Side-chain edits in a minibinder against a Thermotoga CBS domain-containing protein

The starting design was a helical minibinder of 79 residues, set against a CBS domain-containing protein from Thermotoga.

Target: MKVKDVCKLISLKPTVVEEDTPIEEIVDRILEDPVTRTVYVARDNKLVGMIPVMHLLKVSGFHFFGFIPKEELIRSSMKRLIAKNASEIMLDPVYVHMDTPLEEALKLMIDNNIQEMPVVDEKGEIVGDLNSLEILLALWKGREK

Starting design: MTEDELVKEIKKAYHELKEIKDEADRNGSSPELRERYYRTRDRLRELAAELKAVAGDEAEPYEAVSNILIEMVLEALNR

Folding the sequences together gives this model.
């Protein structure tokens, strides 16, 4: 079973923004597709970063309530707390290809603590979206094989 | 103080500011709570300035976070 067999069961479209997109506009984009769990950052149609929704929550917790999680007190993480746009909050991207084995994709999600990953082609352009719920559906509600 | 020691002291000041805010939110302000706030604010500003002197631009995130927390706690005390 491969990513291509699973990646269209639930997800409508990847949520993609540019590096200079303000955080408030990123939230607007999530509202257009509320199943979003990771926002992808592209430059010239190529994947350059990703923003898990949990990271947006961490920034919000600090900005509105003064919450600083203990693990966020290193310099790079502190910088993300005051981020104003996608490039300042984003992480290095984690991604798969259409022919990636599903077990490898699941391991990437678990190891990186993320719930949605982009599917890219050999040019690095986003061509699909893989949601953790699609993996759960495929494994537990299964194909009869 | 070393950069690492300065960051450790800044973390303590952040924790104290959070405790002051939690108390203000729960029980309101008092002269004693305001004195703790101003003492912690002044210490935090001094620590952030010293970190800037030793670490330069690398201290900027700590300065920005410190200023936001200082204003947030003052707002809670004045509520």

The binder presented its first and third helices to a largely nonpolar patch. On helix 1, K11 and Y14 met target L73, and Y14 also reached target I68 and M78. On helix 3, P61, Y62 and V65 gathered around target M78, A64 met target I82, and I68, L69 and M72 covered target F62, F65 and G66.

Nothing was measured in a laboratory: the structures were predicted, and each effect was judged by how the model scored the interface. Every mutant was made from, and compared with, the best design so far, called the reference.

1. K to V at position 11, with M to R at position 72, scored level with the reference. The short valine only grazed target L73. Arginine gave up packing on target F65 but hydrogen-bonded to the backbone of target H63, and binder D4 formed a salt bridge with target R75. The polar gains may have offset the lost packing.

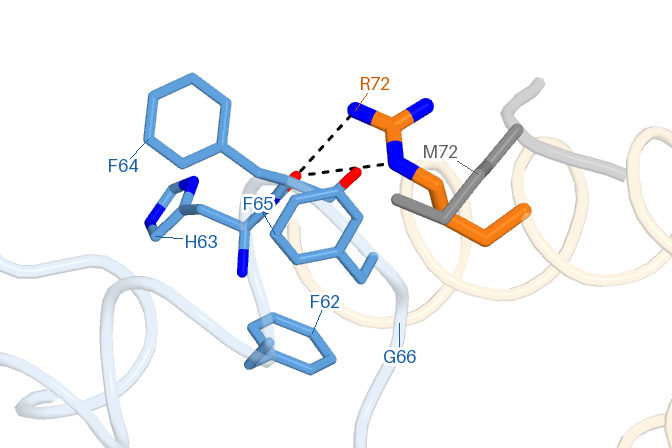
M to R at position 72 near target H63, F65 and G66, with the old side chain gray, the new one orange and target residues blue. Only one of the repeated predictions is pictured each time, with dashes for its possible hydrogen bonds; only those that persist from model to model count as bonds in the text.

2. Y to F at position 62 and L to F at position 69 left the score about unchanged. Binder F62, lacking the hydroxyl, added target L73 and R75 to its contact with M78, while binder F69 added target I68. Both rings found room, but wider contact brought no advantage.

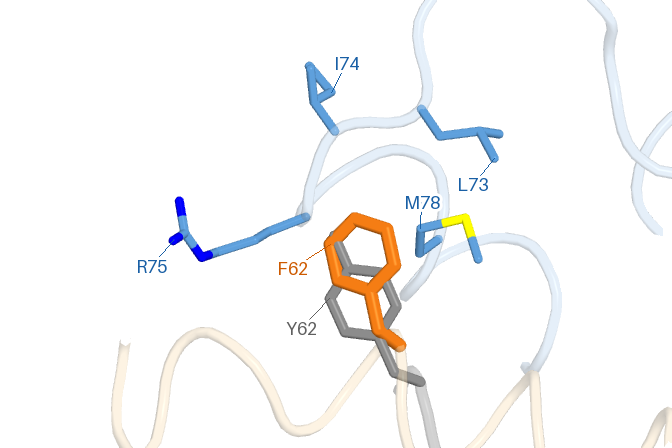
Y to F at position 62, beside target L73, R75 and M78.

3. With K to F at position 11 and K to Y at position 21, the mutant matched the reference. The phenylalanine kept target L73 and reached M78. The tyrosine, like the lysine before it, stayed at the fringe near target F65, so its ring was scarcely used.

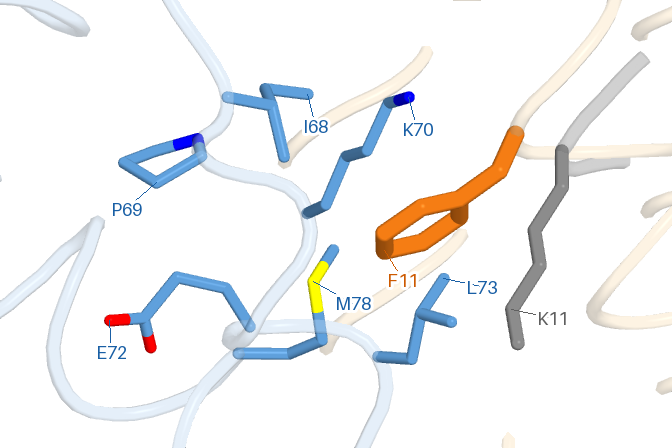
K to F at position 11, with target I68, L73 and M78.

4. K to G at position 21, paired with M to W at position 72, scored below the reference. No reliable binding arrangement was predicted. Glycine may have loosened helix 1, or the rigid indole may have fitted poorly where flexible methionine had lain on target F65 and G66.

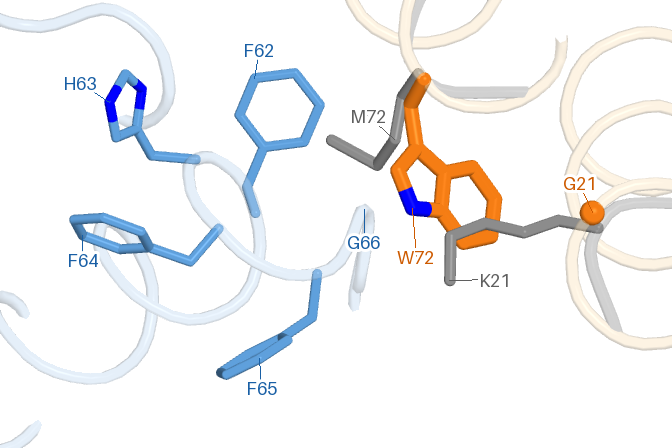
M to W at position 72 and K to G at position 21, laid onto the earlier pose near target F65 and G66.

5. The mutant with K to E at position 21 and L to Y at position 69 fell below the reference. The model could not place it with confidence. Phenylalanine had been tolerated at 69 near target F62 and G66, so the added hydroxyl was one suspect and the charge reversal at 21 another.

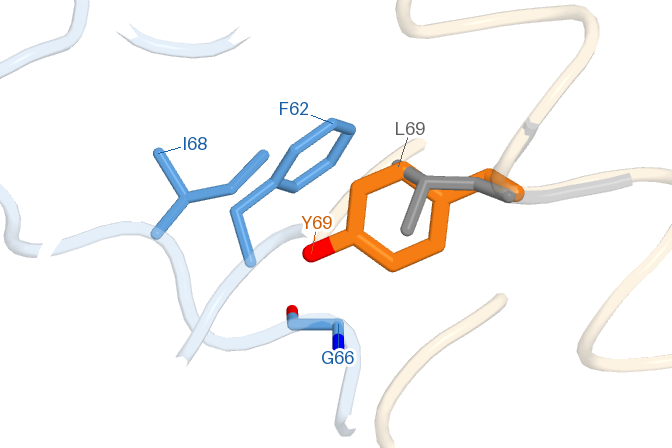
L to Y at position 69, laid onto the earlier pose beside target F62, G66 and I68.

6. Y to F at position 14 and M to K at position 72 made no appreciable difference. The phenylalanine retained target L73 and M78 but lost I68. Lysine kept methionine's contacts and added target F64, its long hydrocarbon stem apparently serving the same purpose.

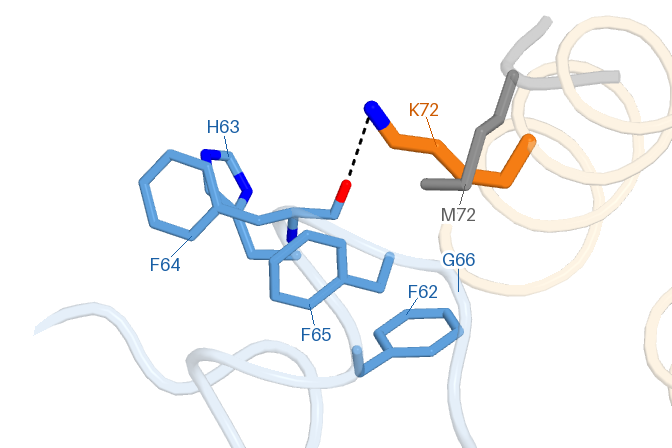
M to K at position 72, against target F64, F65 and G66.

7. Y to H at position 14, together with I to Y at position 68, scored on a par with the reference. The binder, however, sat differently. Histidine made only glancing contacts, while binder Y68 left target F62 for R75, M78 and K79, hydrogen-bonding to the backbone of the last. The similar score thus described another arrangement.

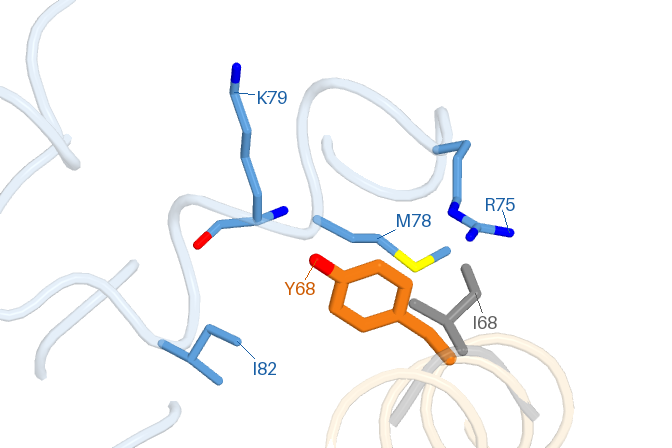
I to Y at position 68, with the old binder laid onto the new pose near target R75, M78 and K79.

8. E to Y at position 58 and I to L at position 68 took the score below the reference. The placement became uncertain. Binder E58 had made no steady contact, whereas binder I68 had rested on target F62. Leucine's different branching may have mattered, but the tyrosine could equally have been responsible.

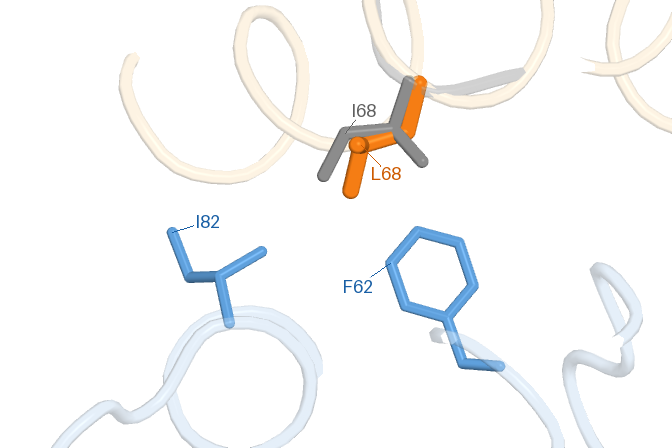
I to L at position 68, laid onto the earlier pose with target F62 and I82.

9. For Y to F at position 14 with E to A at position 58, the score held steady. The ring lay on target I68 and M78, and position 58 still had no lasting partner. As in mutant 6, the tyrosine hydroxyl seemed dispensable.

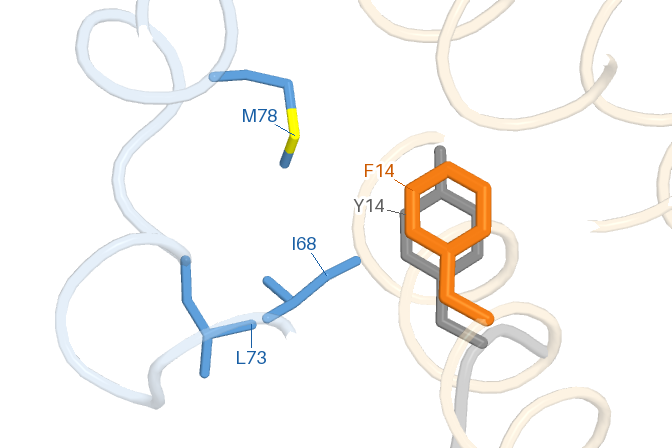
Y to F at position 14, among target I68, L73 and M78.

10. Y to M at position 14 and E to A at position 19 scored above the reference, and this mutant replaced it. Methionine lay on target I68, with less reach than tyrosine, and position 19 stayed out of contact. Binder H15 gained target I68 and binder K18 gained target G66, while binder L69 lost target F62. A slimmer side chain may have let helix 1 settle against the target loop, although helix-favoring alanine could also have contributed.

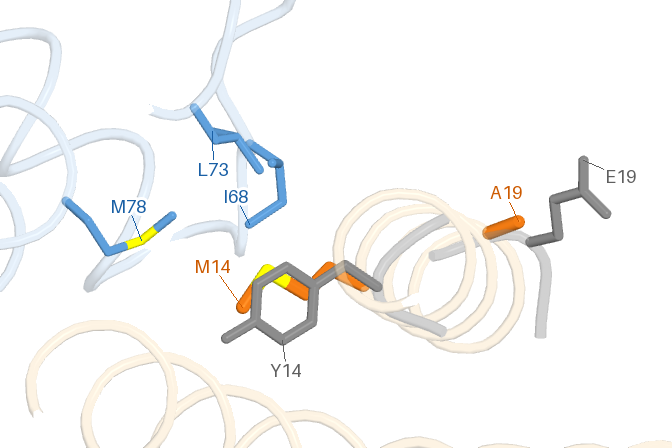
Y to M at position 14 and E to A at position 19, with target I68, L73 and M78.

11. K to S at position 11, combined with A to E at position 64, scored far above the reference and was carried forward in its place. Serine met target E71 and I74 instead of L73, and glutamate kept alanine's contact with target I82. Target R75 lost its salt bridge to binder E58 and gained one to binder D4, while binder Y62 lost a hydrogen bond to the backbone of target L73. The small serine may have allowed a closer fit, but neither edit was tested alone. The D4 bridge was probably insufficient by itself, having also appeared in mutant 1.

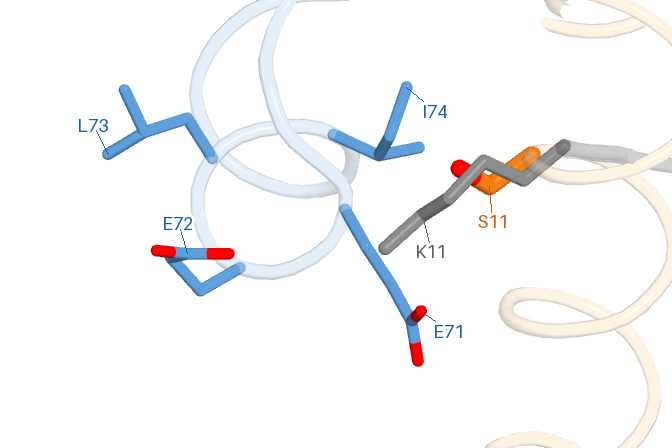
K to S at position 11, near target E71, L73 and I74.

12. M to Q at position 14 with L to M at position 69 scored far below the new reference. No trustworthy complex emerged. Both original residues had touched target I68, and binder M14 had by now also reached target M78. A polar amide plausibly suited that greasy surface poorly, though the edit at 69 might have shared the blame.

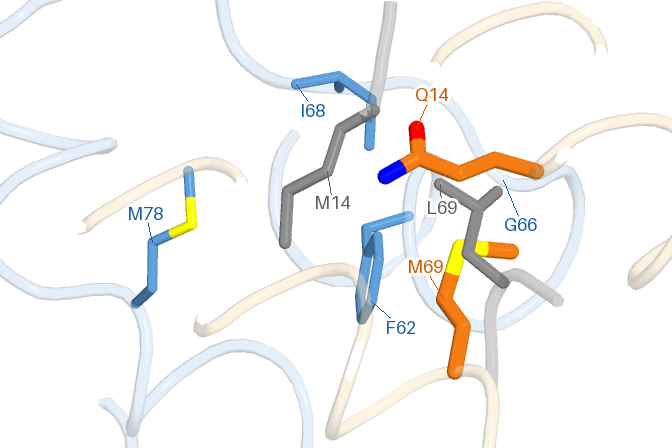
L to M at position 69 and M to Q at position 14, with target F62, G66, I68 and M78.

13. After P to D at position 61 and L to F at position 69, the score dropped far below the reference. The binder had no dependable predicted position. Proline had nestled against target M78, K79 and I82, where a carboxylate would probably be costly to bury. Phenylalanine at 69 had been tolerated earlier, but in a different background.

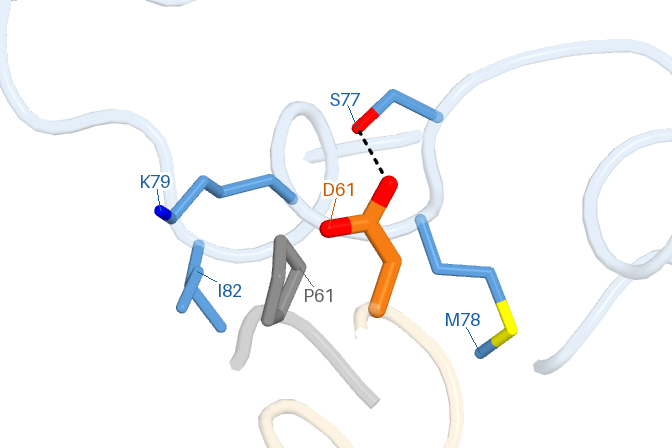
P to D at position 61, beside target M78, K79 and I82.

14. I to G at position 68 and M to N at position 72 ended far below the reference. Glycine hardly reached target F62, and asparagine only skimmed target H63 through G66, where methionine had packed on H63 and G66. Binder M14 also lost target M78. Shortening both side chains apparently stripped nonpolar cover from this end of the site.

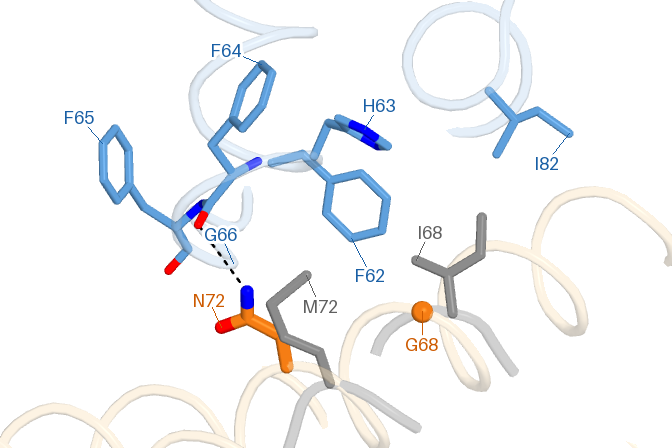
M to N at position 72 and I to G at position 68, near target F62, H63 and G66.

15. The pairing of H to Q at position 15 and L to Y at position 69 came in far below the reference. Its docking was unresolved. Histidine had both lain on target I68 and hydrogen-bonded to the backbone of target P69, a double role glutamine might not reproduce. Tyrosine at 69, also present in mutant 5, was again a suspect.

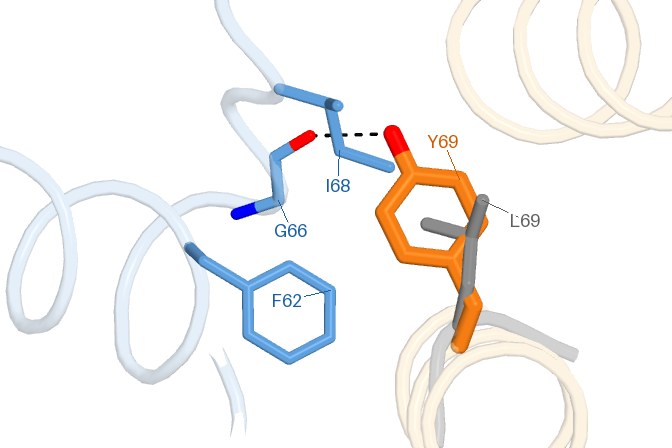
L to Y at position 69, with target F62, G66 and I68.

16. V to P at position 7 and Y to F at position 62 put the score far below the reference. Valine's packing on target I74 and R75 vanished, as did the salt bridges from binder E3 and D4 to target R75, which paired with binder E58 instead. Binder F62 spread its contacts much as in mutant 2, so distortion of helix 1 by proline was the likelier cause.

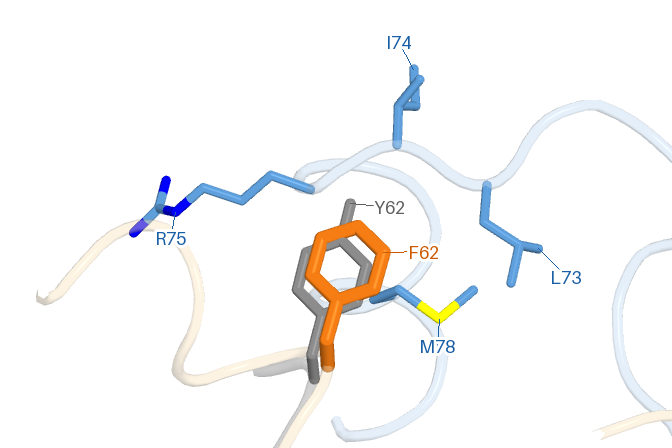
Y to F at position 62, against target L73, I74, R75 and M78.

17. With E to R at position 3 and Y to H at position 62, the mutant scored far below the reference. A salt bridge to target R75 gave way to two positive charges close together. Histidine still touched target M78, which made repulsion the more evident explanation, without excluding a cost from the smaller, more polar ring.

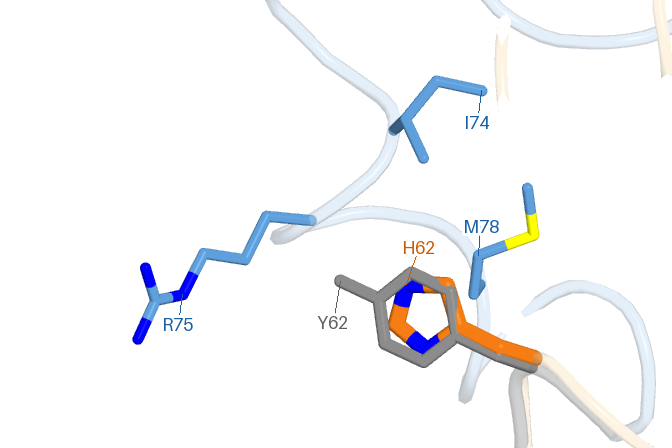
Y to H at position 62, near target I74, R75 and M78.

The best design was mutant 11, which scored far above the start and had a confidently predicted interface. It carried K to S at position 11, Y to M at position 14, E to A at position 19 and A to E at position 64.

Final design: MTEDELVKEISKAMHELKAIKDEADRNGSSPELRERYYRTRDRLRELAAELKAVAGDEAEPYEEVSNILIEMVLEALNR

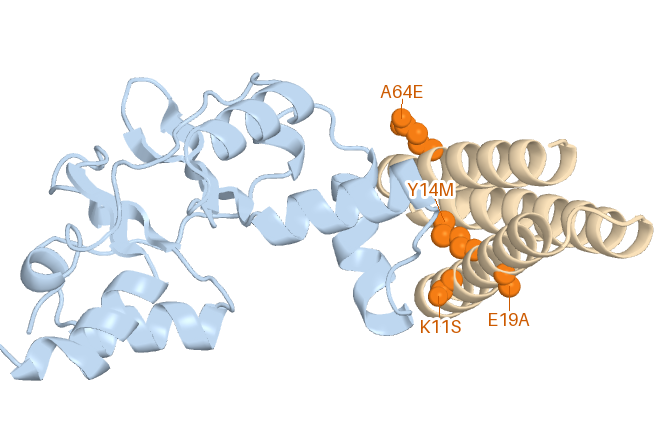
The final complex, with the target pale blue, the binder pale orange and side chains differing from the start as orange spheres.

The predictions favored a nonpolar center with charge pairing at its edge. On helix 1, that meant acidic residues at 3 and 4 facing target R75, valine at 7 on target I74, small serine at 11, flexible methionine at 14 on target I68 and M78, and histidine at 15 against the target loop. On helix 3, it meant P61, Y62 and V65 around target M78, isoleucine at 68 on target F62, leucine at 69 on target I68, and a long side chain at 72 over target G66. Glutamate at 64 was accommodated beside target I82.

Because edits came in pairs, each warning remained an inference. The predictions argued against a positive charge at binder position 3, proline at 7, carboxylate at 61, glutamine at 14 or 15, tyrosine at 69, and shortening 68 and 72 together. Extra aromatic bulk brought no predicted gain.